The target is a class I SAM-dependent methyltransferase from Hyphomicrobiales, or possibly one domain of it. The site is made mostly of helices and loops, and mixes aromatic with charged side chains.

Target sequence: MPASYFEERYRQDIDPWGFRTSAYEREKYDRTLSALTRAHYDRILEVGCSIGVLTARLAQRGGQLLAIDASRTALEAARKDAPPNVAFEECVLPTEFPDGAFDLIVLSEVLYYFSRADLLSVAENCCRVLAPDGEIVLCHWLGATDYPLRGTEASDAFAYAVVKRVPARRILRDEVYRLERLSA

The binder is an antibody Fv, with a heavy chain (HC) and a light chain (LC).

Starting design: VH: EVQLVQSGAEVKKPGSSVKVSCKASGGKFLLDKISWVRQAPGQGLEWMGGIFVAYGTTNYAQKFQGRVTITADESTSTAYMELSSLRSEDTAVYYCARGEIERRPSHNALDSWGQGTLVTVSS VL: NFMLTQPHSVSESPGKTVTISCTRSSGSIGSSYVYWYQQRPGSAPTTVIYRNNKRPSGVPDRFSGSIDSSSNSASLTISGLKTEDEADYYCQSVDNSTGYRVFGGGTKLTVL

Numbering is sequential along each chain and follows no antibody scheme. All structures and effects on binding are computational predictions, not measurements. Each design is compared with the parent, the best design so far. The starting Fv cannot be placed reliably on the target, so its contacts are unknown.

## Design 1: LC R51A

LC R51A removes a long, positive side chain from CDR-L2. The predicted verdict is reduced binding, and the parent stays. With neither Fv reliably placed, there is no structural explanation.

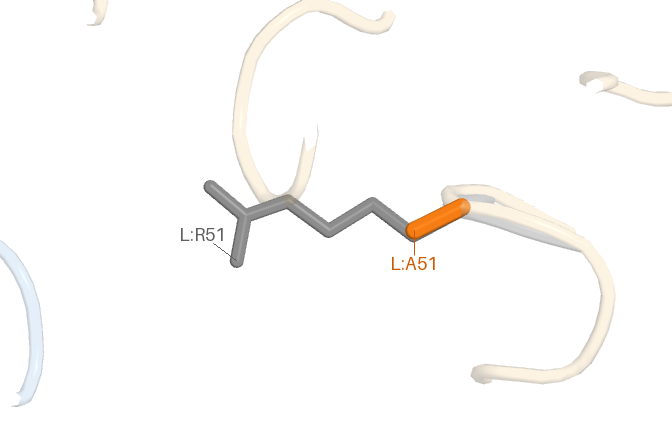
LC R51A with the parent laid onto the new pose, old side chain gray and new orange; target residues, otherwise blue, are too distant to appear. Only one of the repeated predictions is pictured each time, with dashes for its possible hydrogen bonds; only those that persist from model to model count as bonds in the text.

## Design 2: HC I101T

HC I101T makes a CDR-H3 residue smaller and more polar. Modelled binding is reduced, so isoleucine stays. Lost hydrophobic surface may matter, but the pose is uncertain.

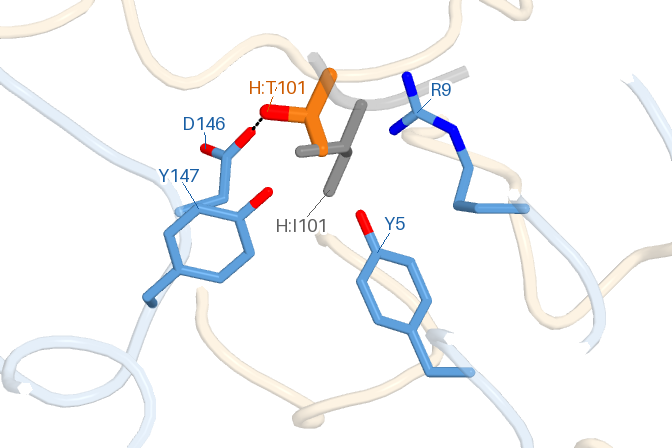
HC I101T with target Y5, R9, D146 and Y147.

## Design 3: HC E102Y

HC E102Y trades a CDR-H3 carboxylate for an aromatic ring. Predicted affinity holds roughly steady, and the mutation is not kept. Neither residue gives a dependable placement.

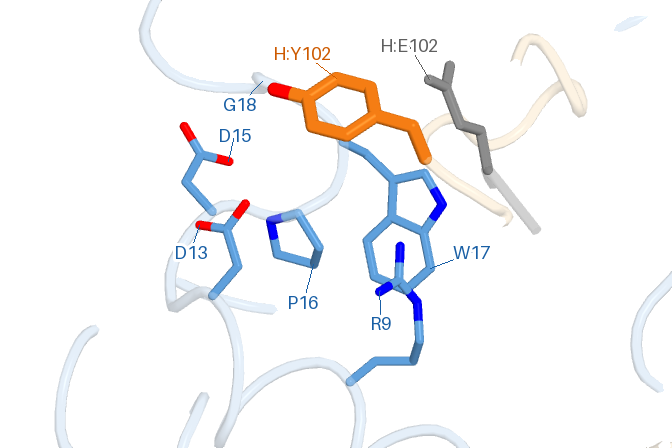
HC E102Y with target R9, P16 and W17.

## Design 4: HC R104M

HC R104M, also in CDR-H3, keeps a long side chain but drops the charge. This form is predicted to perform worse than the parent and is discarded, with no trustworthy contacts to say why.

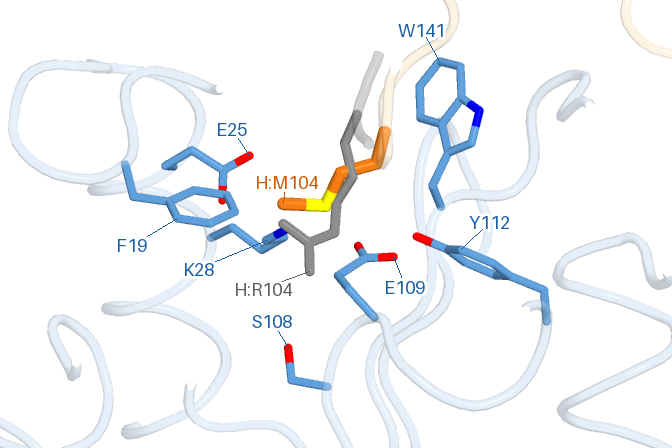
HC R104M with target F19, E25, K28, E109 and W141.

## Design 5: HC T57Q and LC S97Q/T98W

HC T57Q in CDR-H2 and LC S97Q/T98W in CDR-L3 enlarge three small hydroxyl-bearing residues. Together they are predicted to reduce affinity, and none is retained. The pose is unresolved, and their effects cannot be separated.

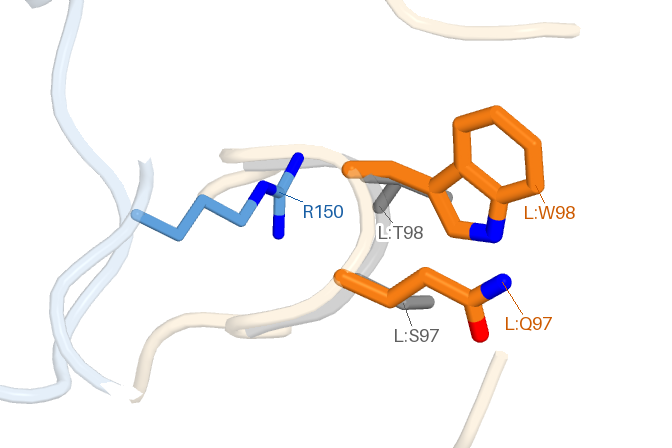
LC S97Q/T98W with target R150, the parent laid onto the new pose.

## Design 6: HC R104K

HC R104K keeps the charge but replaces the guanidinium with an amine. The computed verdict is weaker binding, so arginine stays. Placement is uncertain, but since methionine also loses, neither length nor charge alone seems sufficient.

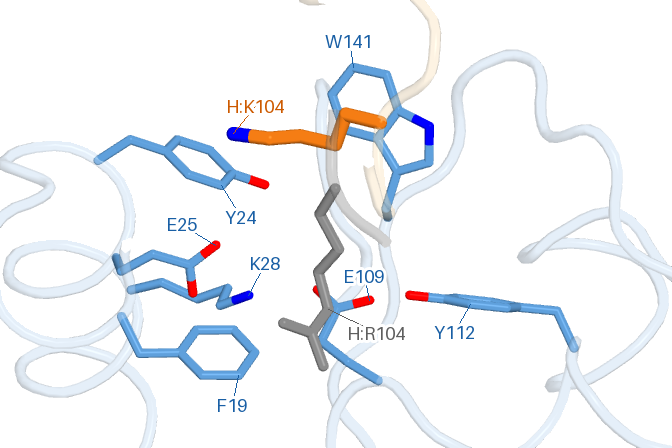
HC R104K with target Y24, E25, K28, E109 and W141.

## Design 7: HC F52R/E100L/S106H

HC F52R/E100L/S106H adds a positive charge to CDR-H2, while CDR-H3 loses an acid and gains an imidazole. Predicted binding is reduced, and all three are dropped. No single mutation can be blamed, and the complex is too uncertain to interpret.

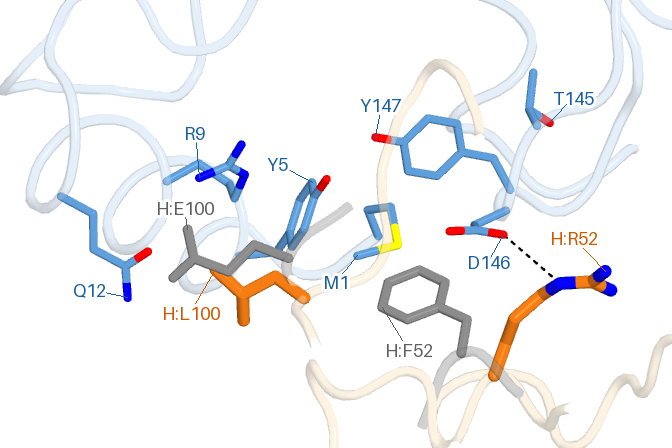
HC F52R/E100L with target Y5, R9, D146 and Y147.

## Design 8: HC L31F

HC L31F puts a larger, aromatic side chain in CDR-H1. Expected affinity goes down, and the parent stands. The ring may be too bulky, though no reliable pose confirms this.

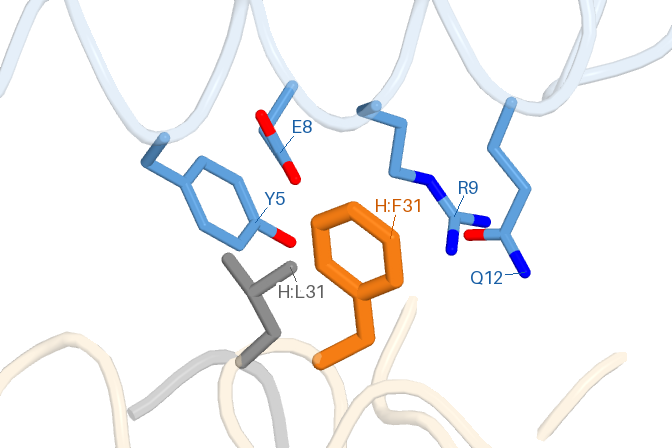
HC L31F with target Y5, E8, R9 and Q12.

## Design 9: HC T57I

HC T57I keeps the beta branch in CDR-H2 but removes the hydroxyl. In the prediction it performs worse than the parent, so threonine remains. The hydroxyl may be useful, but no partner can be assigned here.

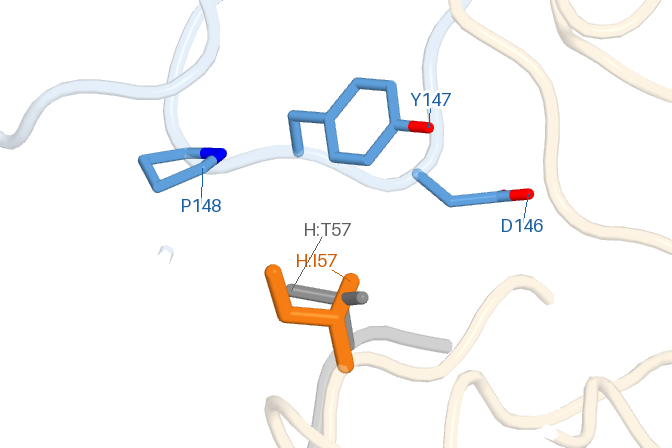
HC T57I with target D146, Y147 and P148.

## Design 10: HC L31D

HC L31D replaces the CDR-H1 leucine with a short acid. It is predicted to reduce affinity and is set aside. The position may prefer a nonpolar group, although the pose is again doubtful.

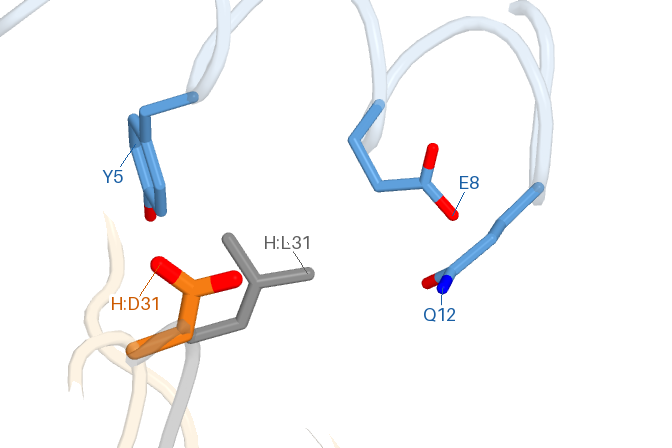
HC L31D with target Y5, E8 and Q12.

## Design 11: HC L31V

HC L31V shortens the same side chain while keeping it aliphatic. The predicted verdict is improved binding, and this becomes the parent.

The Fv now has a defined pose, with HC V31 resting against the helix bearing target Y5, E8 and R9. A compact hydrophobe plausibly fits between the tyrosine ring and the aliphatic stems of the charged residues, where leucine and phenylalanine need more room and aspartate would face the charge of target E8.

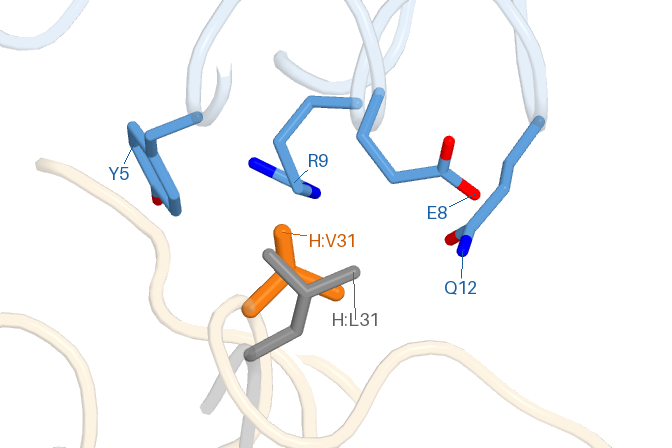
HC L31V with target Y5, E8, R9 and Q12.

## Design 12: HC F52A

HC F52A removes a CDR-H2 ring that lies against target Y5, D146 and Y147. Modelled binding is greatly enhanced, and the mutation is carried forward.

HC A52 touches only target D146, but other contacts shift. HC E102 gains a salt bridge to target R9, and HC R104 a hydrogen bond to target Y24. HC Y55 now meets target Y5, giving up its hydrogen bond to the backbone of target Y113. Probably the phenylalanine is a wedge that keeps the surrounding loops from seating.

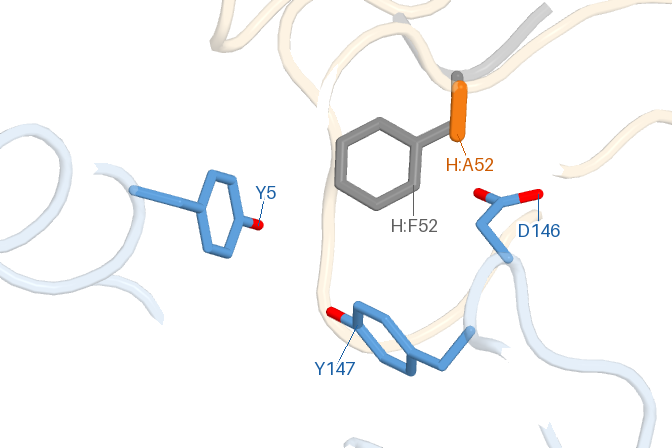
HC F52A with target Y5, D146 and Y147.

## Design 13: HC V31L

HC V31L restores leucine where valine contacts target Y5, E8 and R9. Predicted affinity goes down, so the parent keeps valine. Leucine still reaches target Y5 and E8 but loses R9, again suggesting that the shorter side chain fits this helix better.

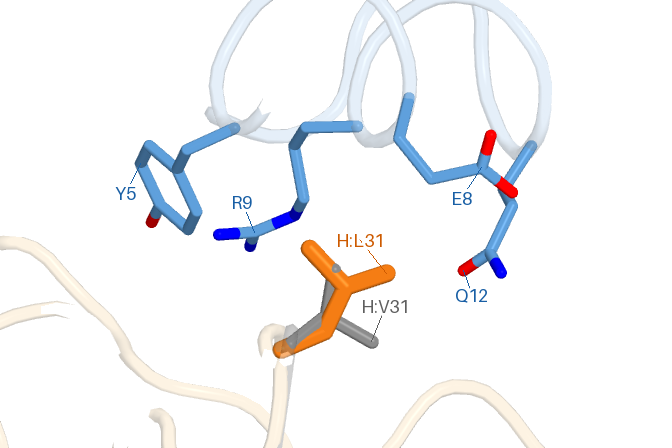
HC V31L with target Y5, E8, R9 and Q12.

## Design 14: HC V31L/Y55F/H107E

HC V31L/Y55F/H107E alters all three heavy-chain CDRs. In the parent, HC V31 touches target Y5, E8 and R9, HC Y55 lies on target P2, Y5, Y147 and P148, and HC H107 has no consistent partner. The combination is predicted to outperform the parent and replaces it.

HC F55 exchanges target P148 for F6 and Y113, and HC T57 settles against target D146 and Y147. HC L31 again lacks the target R9 contact, and HC E107 makes no lasting contact. Without its hydroxyl, the ring may sit more comfortably in the aromatic cluster. Since HC V31L alone is unfavorable, the gain presumably involves HC Y55F, H107E or both, but neither is tested alone.

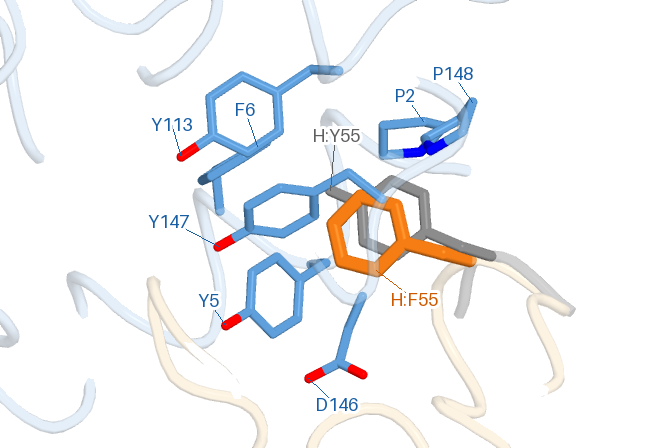
HC Y55F with target P2, Y5, F6, Y113, Y147 and P148.

## Design 15: HC P105E

HC P105E replaces a CDR-H3 proline that rests on target A144 and T145. It is predicted to reduce affinity sharply and is rejected.

The new carboxylate sits close to that of target D146, and HC E100 loses its salt bridge to target R9. HC T57 slides from target D146 and Y147 to P148, while HC I101 and E102 gain contacts with target D146. Charge repulsion and the loss of proline's backbone restraint probably both contribute.

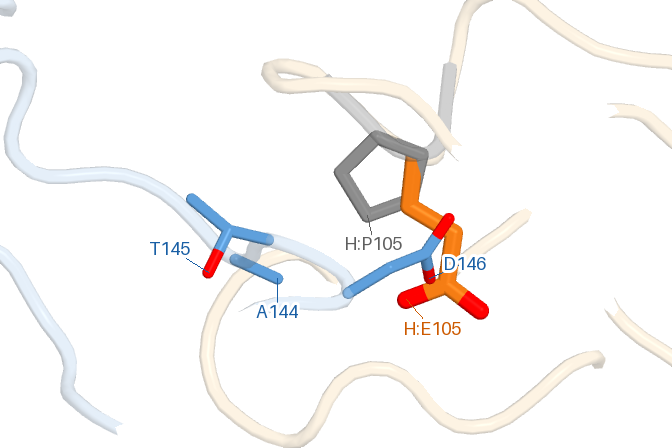
HC P105E with target A144, T145 and D146.

## Design 16: LC T98L

LC T98L puts a larger hydrophobe in CDR-L3, where threonine only grazes target A144 and R150. The computed verdict is much weaker binding, and threonine stays.

Leucine brushes the same residues. Elsewhere, HC T57 trades target D146 for P148, HC L30 and I101 gain contacts with target Y5 and D146 respectively, and HC R104 is no longer near target K28. These shifts do not explain so large a loss.

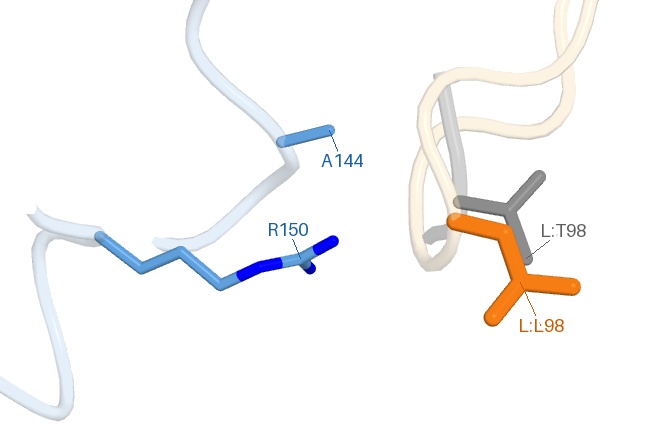
LC T98L with target A144 and R150.

## The best design

Design 14 is the best overall, with a confidently modelled interface and far better predicted binding than the start. It carries HC F52A/Y55F/H107E, with HC position 31 back at leucine.

Final sequence: VH: EVQLVQSGAEVKKPGSSVKVSCKASGGKFLLDKISWVRQAPGQGLEWMGGIAVAFGTTNYAQKFQGRVTITADESTSTAYMELSSLRSEDTAVYYCARGEIERRPSENALDSWGQGTLVTVSS VL: NFMLTQPHSVSESPGKTVTISCTRSSGSIGSSYVYWYQQRPGSAPTTVIYRNNKRPSGVPDRFSGSIDSSSNSASLTISGLKTEDEADYYCQSVDNSTGYRVFGGGTKLTVL

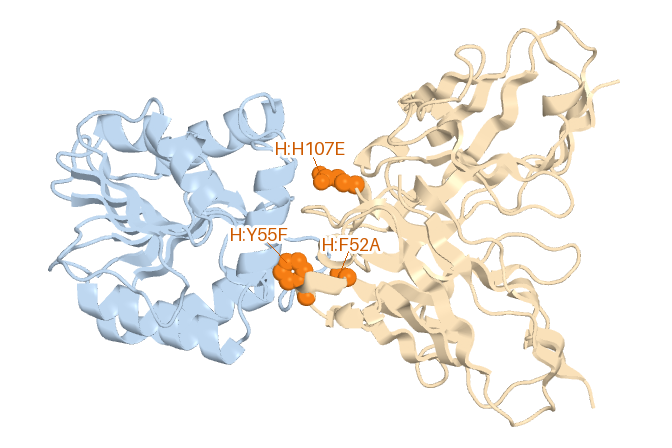
The final complex, target pale blue and binder pale orange, with side chains that differ from the start as orange spheres.

## What this target wants

The predictions favor nonpolar packing around target Y5: a phenyl ring at HC 55 in the aromatic cluster, a very small residue at HC 52, and a modest aliphatic one at HC 31, where valine beats leucine in direct comparisons.

Polar contacts surround this patch in the final model. HC E100 and E102 pair with target R9, HC K33 with target D146, and HC R103 with target E25, though these pairings are not individually tested in that pose. HC R104 hydrogen-bonds to target Y24 and lies on W141, while HC I101 sits against target Y5. The target loop from A144 to R150 is held by HC T57 and P105 and by LC N96 and S97.

The predictions argue against bulk at HC 52, an aromatic or acidic residue at HC 31, and an acid at HC 105 beside target D146. They also favor keeping HC T57, I101 and R104, as well as LC R51 and T98, although the contacts offer no clear reason for those last two.